The binder covers a broad, mostly helical surface where acidic and basic side chains lie among nonpolar and aromatic ones. This surface belongs to a HEAT repeat domain-containing protein from Pectobacterium, and the binder is an 83-residue miniprotein. All structures and binding outcomes here are predicted by computation, and none is measured in a laboratory.

Target sequence: MKNNKEIMEKFDSLCYDEKIEFLADFQENLDLDIANFLMEVSLNRRNDDELRIEAIKVIGLYKGQYDDREIKGKLFSIVFSEDEDDEVKVYVLNTLSFLDLDGKDIELAKKIINSNEYILVREAAFSLVSNNKNIPEARDVLFSLKDDEVFGKSAQRELN

Starting binder: KLPPRKAVDIYQAILFELPPRPEDFDSEIKEITFGDYTLTFEDVDEENDTVRVKVTDEDGDSDTFILTIISEDGRNYFAAIEN

In silico complex, binder last:
Amino acid sequence: MKNNKEIMEKFDSLCYDEKIEFLADFQENLDLDIANFLMEVSLNRRNDDELRIEAIKVIGLYKGQYDDREIKGKLFSIVFSEDEDDEVKVYVLNTLSFLDLDGKDIELAKKIINSNEYILVREAAFSLVSNNKNIPEARDVLFSLKDDEVFGKSAQRELN
Amino acid sequence: KLPPRKAVDIYQAILFELPPRPEDFDSEIKEITFGDYTLTFEDVDEENDTVRVKVTDEDGDSDTFILTIISEDGRNYFAAIEN
């Protein structure tokens, strides 16, 4: 089993297509150090979206193996970037759905729902809220949306 | 049940690449092939605006997703995957 330094050095030595394959076939243990490394790959706008998405997928697939508190904040920062691609934003929001959310995270999802983002980005944020109805903030958001033209039918369904 | 990595991969195809688009959805289409996956459209619930889709990989493993259809500005979109 490789140590974290060996994993990071191996990845950095790979060409772009090999980096994609390495992440797609990722089978190393994922601790917070490796999770933070992959988070930096995702945050680096010099990387193509394909590579960034593959790193995000690994972060989500290995949930529970690392402390996600800071990772959640960084993932949300991608969604709030004005220049970020809609597909990347949706992947990030779906990755967040695997993590442990709290009321602070629900308030961020509410902002996305009520934004002018692409409909699928707003829907992914709605799903974060609807999947966490045990949190008082989430129920408050659903109630606030019950008459919304886009989300009202879904919000009423979730409240029943 | 699909392996977790395959489940993540098919997500993109359903939301961004799945033809036909929701507004062009033909209820006569029961099954489509996308890559190594077979998507079977089972139930349309017009009252709740949902479609049940079974996704089967080449090994015969499958998951069932419920897609919500939402509308904005006269356009329909597949959204909100529940499994």

Each mutant is made from, and compared with, the best binder so far, called the template. Edited positions always belong to the binder.

Problem. What follows from Q to N at position 12 in helix 1, E to D at loop position 47, and I to N at position 70 in strand 4?

Solution. Predicted affinity falls sharply. In the template, Q12 hydrogen-bonds to target E87 and rests against target Y91, I70 lies on target I119 and E123, and E47 only grazes target K153. Asparagine may be too short at 12 or too polar at 70, but the mutant has no reliable pose to check this against.

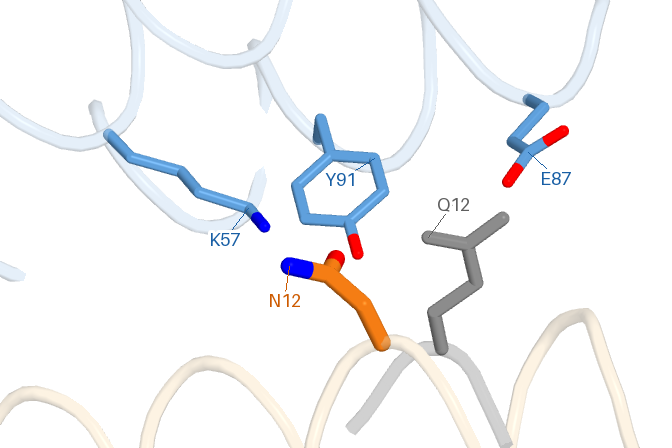
Q to N at position 12, overlaid on the template's pose, with the old side chain gray, the new one orange, and target K57, E87 and Y91 blue. In every panel, a dashed line is a polar contact in that particular model; the description keeps to bonds found in a majority of the models.

Problem. How does the binder fare with L to R at position 15 in helix 1 and E to D at position 72 in strand 4?

Solution. It scores below the template. L15 makes only glancing contact with target V90 and L120, whereas E72 lies against target I119 and V150 and forms a salt bridge with target R122. Aspartate keeps the charge with less reach, but the new contacts are uncertain, and neither edit can be blamed alone.

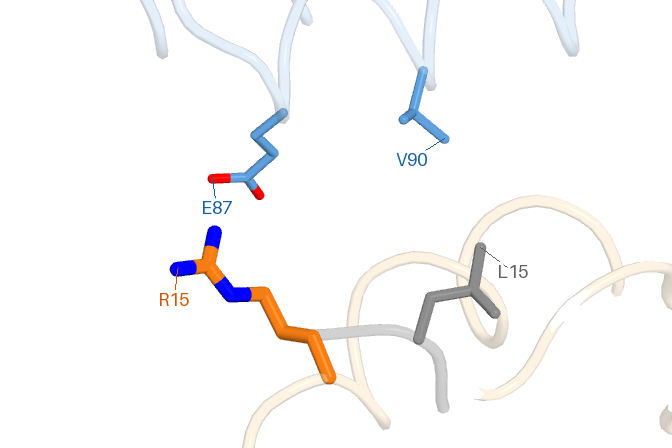
L to R at position 15, overlaid on the template's pose, with target E87 and V90.

Problem. Take Q to R at position 12 with, in strand 5, Y to M at position 77 and A to N at position 79. What happens?

Solution. The calculation strongly disfavors this mutant and cannot place it with confidence. The edits replace the glutamine bonded to target E87, the ring lying on target Y118 and I119, and the methyl group against target E123. Arginine could in principle pair with a glutamate, but that possibility does not rescue this combination.

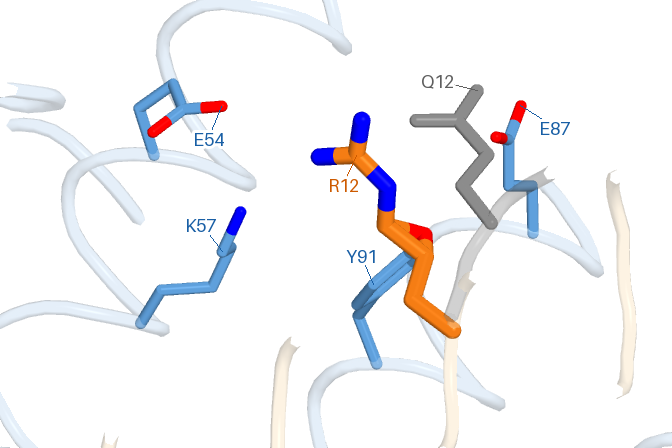
Q to R at position 12, with target E54, K57, E87 and Y91.

Problem. What about L to Y at position 15 and D to Y at position 49 in strand 3?

Solution. By the model, binding becomes much less likely. Uncharged tyrosine cannot reproduce the salt bridge from D49 to target K153, and a ring at 15 might crowd target V90 and L120. Without a dependable pose, both explanations remain inferences.

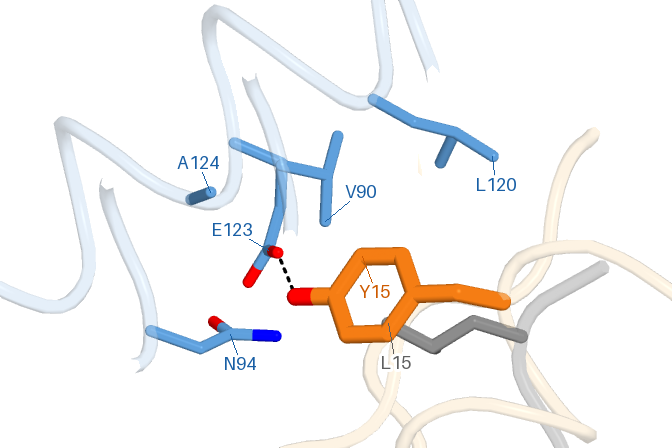
L to Y at position 15, with target V90, N94, L120, E123 and A124.

Problem. Where do P to R at position 4 and F to M at position 16, both in helix 1, lead when joined by E to K at loop position 46?

Solution. Predicted affinity falls, and the binder's placement becomes uncertain. P4 and E46 only brush target L61 and K153, respectively, while F16 sits against target E87, V90 and L120. Flexible methionine may cover that patch less well than a ring, and the new lysine may repel target K153.

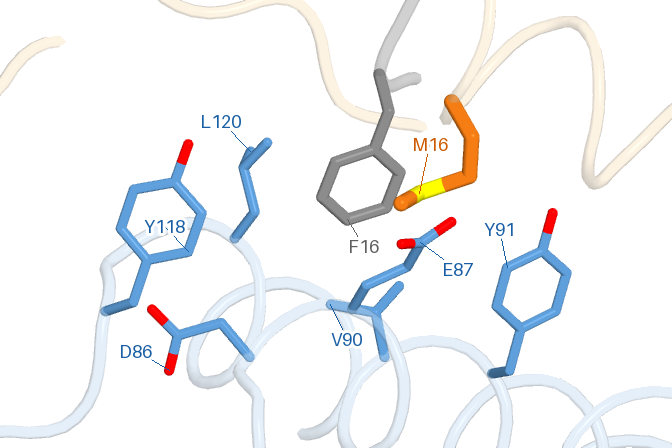
F to M at position 16, with target D86, E87, V90, Y91, Y118 and L120.

Problem. Suppose strand 5 takes Y to F at position 77, F to K at position 78 and A to M at position 79. What then?

Solution. The mutant scores far below the template, with no trustworthy pose. Position 77 keeps a ring to offer target Y118 and I119. The more drastic edits put a charge where F78 skims target L120 and a long side chain where A79 meets target E123, and either might disturb the fit.

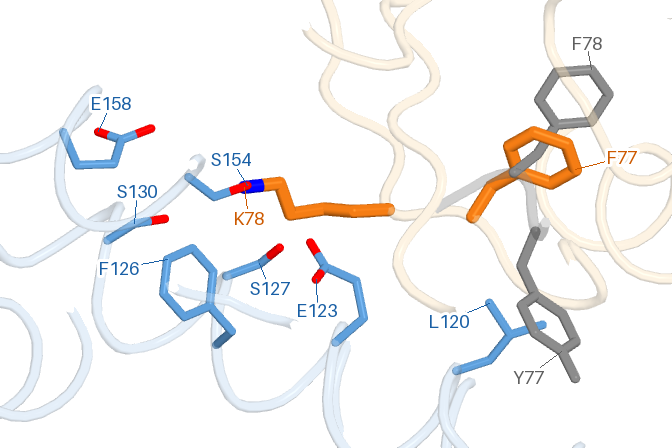
Y to F at position 77 and F to K at position 78, overlaid on the template's pose, with target L120, E123, F126, S127, S130, S154 and E158.

Problem. What comes of R to V at position 5 in helix 1 and A to Y at position 79?

Solution. Predicted affinity drops steeply. R5 hydrogen-bonds to the backbone of target L23 and A24 and leans on target L61, and valine's side chain can make no such bonds. No clear pose emerges, but every mutant that enlarges A79 fares badly, which suggests limited room there, although other edits always accompany it.

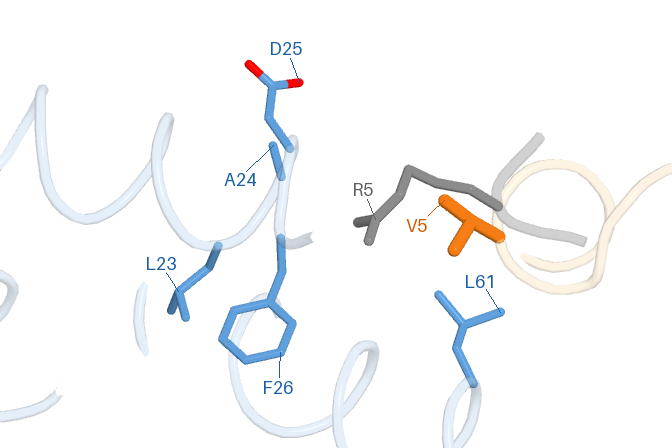
R to V at position 5, overlaid on the template's pose, with target L23, A24, D25, F26 and L61.

Problem. How does the model treat F to I at position 16, F to V at position 78 and E to Q at loop position 82?

Solution. It finds the mutant far less likely to bind and leaves its pose unresolved. Glutamine removes a negative charge near target E158, which might help. Any gain is presumably outweighed by trading the rings near target L120 for smaller, branched side chains.

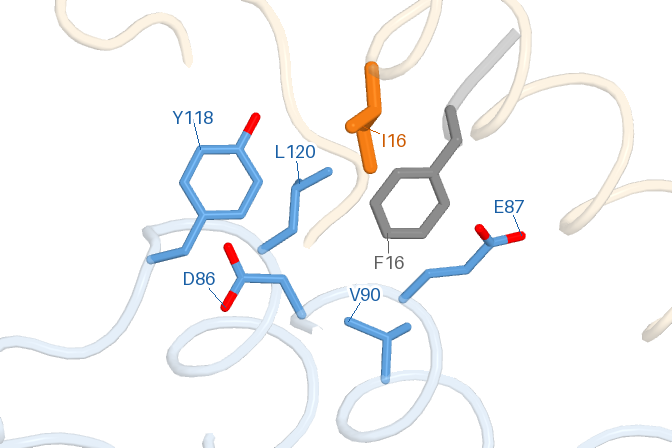
F to I at position 16, overlaid on the template's pose, with target D86, E87, V90, Y118 and L120.

Problem. What is the effect of R to K at position 5, Q to A at position 12 and E to P at position 72?

Solution. The calculation disfavors this set. Lysine has fewer hydrogen-bond donors for the target backbone, alanine's side chain cannot bond to target E87, and proline cannot pair with target R122 and may distort the strand. With the new arrangement uncertain, any of these could contribute.

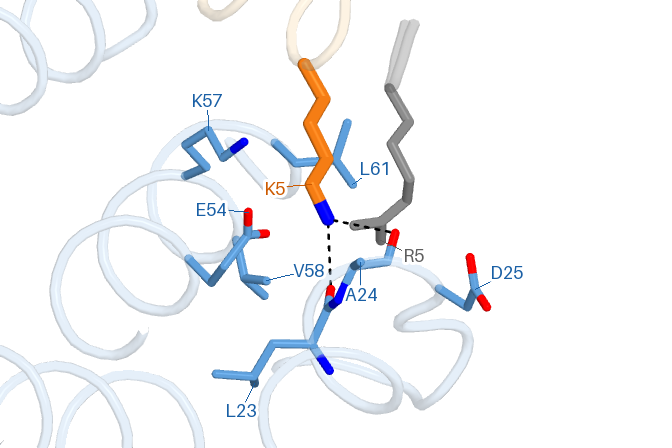
R to K at position 5, with target L23, A24, D25, E54, K57, V58 and L61.

Problem. What follows from L to R at position 15, A to P at position 80 in strand 5, and E to D at position 82?

Solution. Predicted affinity rises sharply, and this mutant becomes the template. Where leucine made only light contact, R15 hydrogen-bonds to target N94 and forms a salt bridge with target E123. D82 brushes target N131 and no longer sits by the like charge of target E158, while P80 gives up alanine's slight touch on target E123 and S127. Elsewhere, binder D49 and T50 settle against target K153 and R157, respectively, although binder Y11 and F16 lose some packing.

The arginine's new bonds look useful, yet the same edit scores below the starting binder when paired with D72. Its value probably depends on the edits around it.

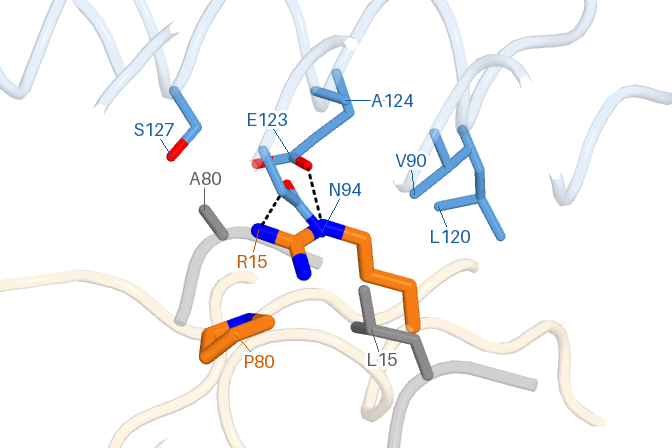
L to R at position 15 and A to P at position 80, with target V90, N94, L120, E123, A124 and S127.

Problem. How does the binder fare with V to L at position 8 and Y to R at position 11, both in helix 1, plus N to K at position 83, the chain's end?

Solution. It scores above the template, and all three edits are carried forward. V8 rests on target L61, whereas the longer L8 reaches target K57, N94 and F98, plausibly filling the space better. R11 and K83 make no lasting contact, giving up a light touch on target S127 and N131 and a hydrogen bond to target E158, respectively. Binder R5 gains a salt bridge with target E54, though it nears the like-charged target K57, and binder D9 bonds to target Y91. Some hydrogen bonds are lost elsewhere, and no single edit can claim the gain.

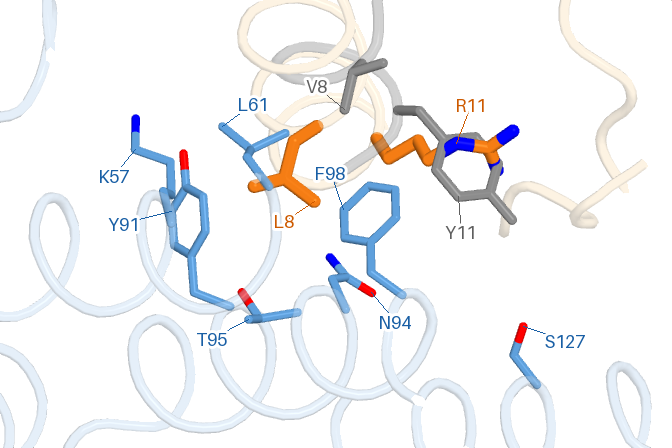
V to L at position 8 and Y to R at position 11, with target K57, L61, Y91, N94, T95, F98 and S127.

Problem. What about L to F at loop position 2 and E to L at position 42 in strand 2?

Solution. The calculation favors the pair, and both edits enter the template. Neither position holds a steady contact with the target before or after, so the contacts do not explain this result.

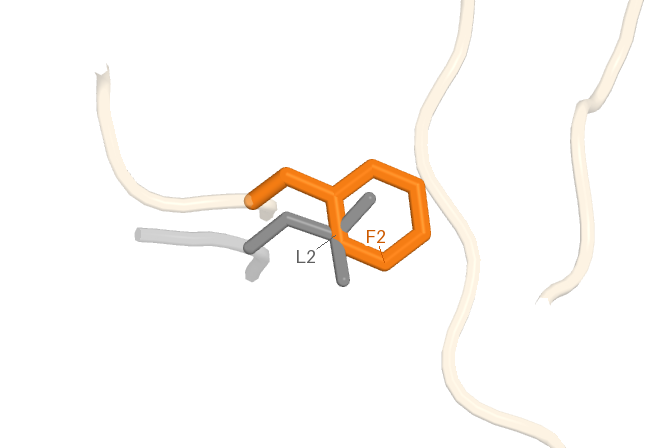
L to F at position 2, with no target residue near enough to be drawn.

Problem. What comes of L to V at loop position 18, I to L at position 70 and Y to F at position 77?

Solution. Predicted affinity is about unchanged, so the template stays. Position 18 has no steady target contact either way. L70 keeps target E123 and trades target I119 for F151, while F77 keeps target I119 and L120 and adds Y118. Binder R5 loses its bridge to target E54, so gains and losses may cancel.

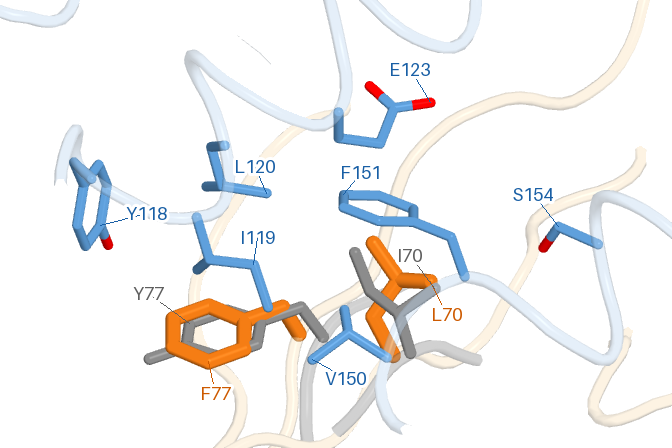
I to L at position 70 and Y to F at position 77, with target Y118, I119, L120, E123, V150, F151 and S154.

Problem. Suppose Y to F at position 77 comes with the loop edits D to L at position 26 and E to P at position 46. What then?

Solution. The mutant scores roughly level with the template and is set aside. Neither loop position engages the target, and F77 again lies on target Y118, I119 and L120. This suggests that the tyrosine's hydroxyl is dispensable here.

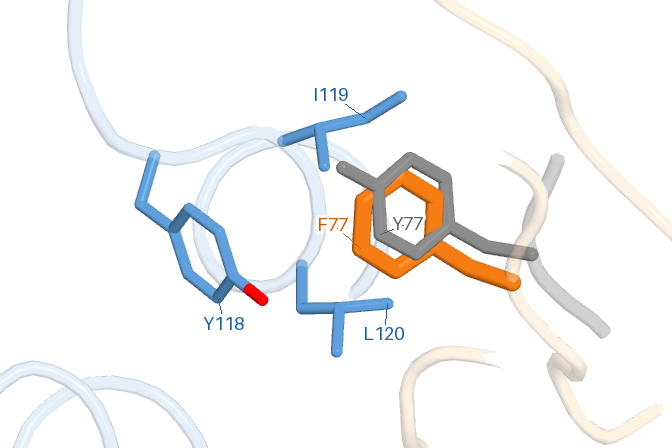
Y to F at position 77, with target Y118, I119 and L120.

Problem. What is the effect of E to P at position 46, I to L at position 70 and E to D at position 72?

Solution. By the model, binding is about as likely as before, and the template is kept. P46 makes no stable contact, and L70 again meets target E123 and F151. D72 stays on target I119 but loses target V150 and the salt bridge with target R122, so that bridge appears inessential in this template.

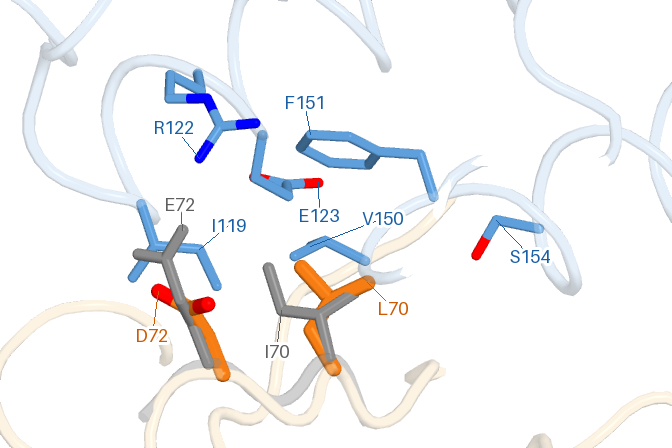
I to L at position 70 and E to D at position 72, with target I119, R122, E123, V150, F151 and S154.

The best design overall carries F2, L8, R11, R15, L42, P80, D82 and K83. Its predicted affinity is far above that of the starting binder, and its interface is modelled with confidence.

Final binder: KFPPRKALDIRQAIRFELPPRPEDFDSEIKEITFGDYTLTFLDVDEENDTVRVKVTDEDGDSDTFILTIISEDGRNYFAPIDK

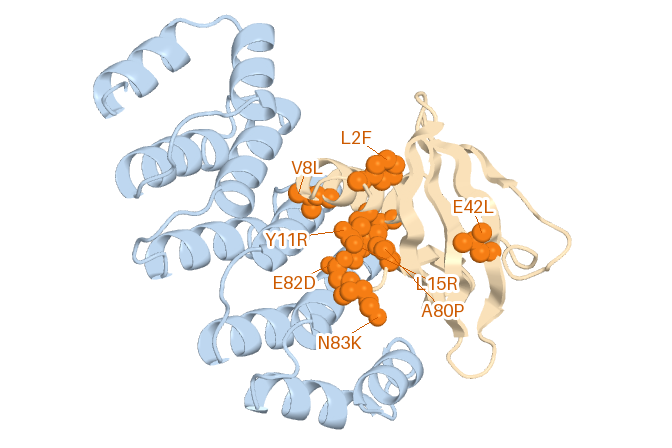
The whole final complex, with the target pale blue, the binder pale orange, and side chains that differ from the start as orange spheres.

On this target, the predictions favor a binder helix that mixes far-reaching polar side chains with nonpolar ones. Binder R5 reaches target E54 and the backbone of L23, D9 pairs with target K57, Q12 bonds to the backbone of target E87, and R15 links target N94 and E123. Leucine at 8 covers target Y91 and F98, and phenylalanine at 16 covers target V90 and L120.

Along the binder's strands, they favor an acid at 49 for target K153, isoleucine or leucine at 70, an aromatic ring at 77 for target I119 and L120, and a small residue at 79. Either acid seems acceptable at 72 in the final setting, and aspartate at loop position 82 bonds to target N131.

The calculation disfavors combinations that enlarge 79, make 70 polar, strip the rings from 16, 77 or 78, or replace R5, Q12 or D49. Because these edits always come in groups, each is a reason for caution and not an isolated effect.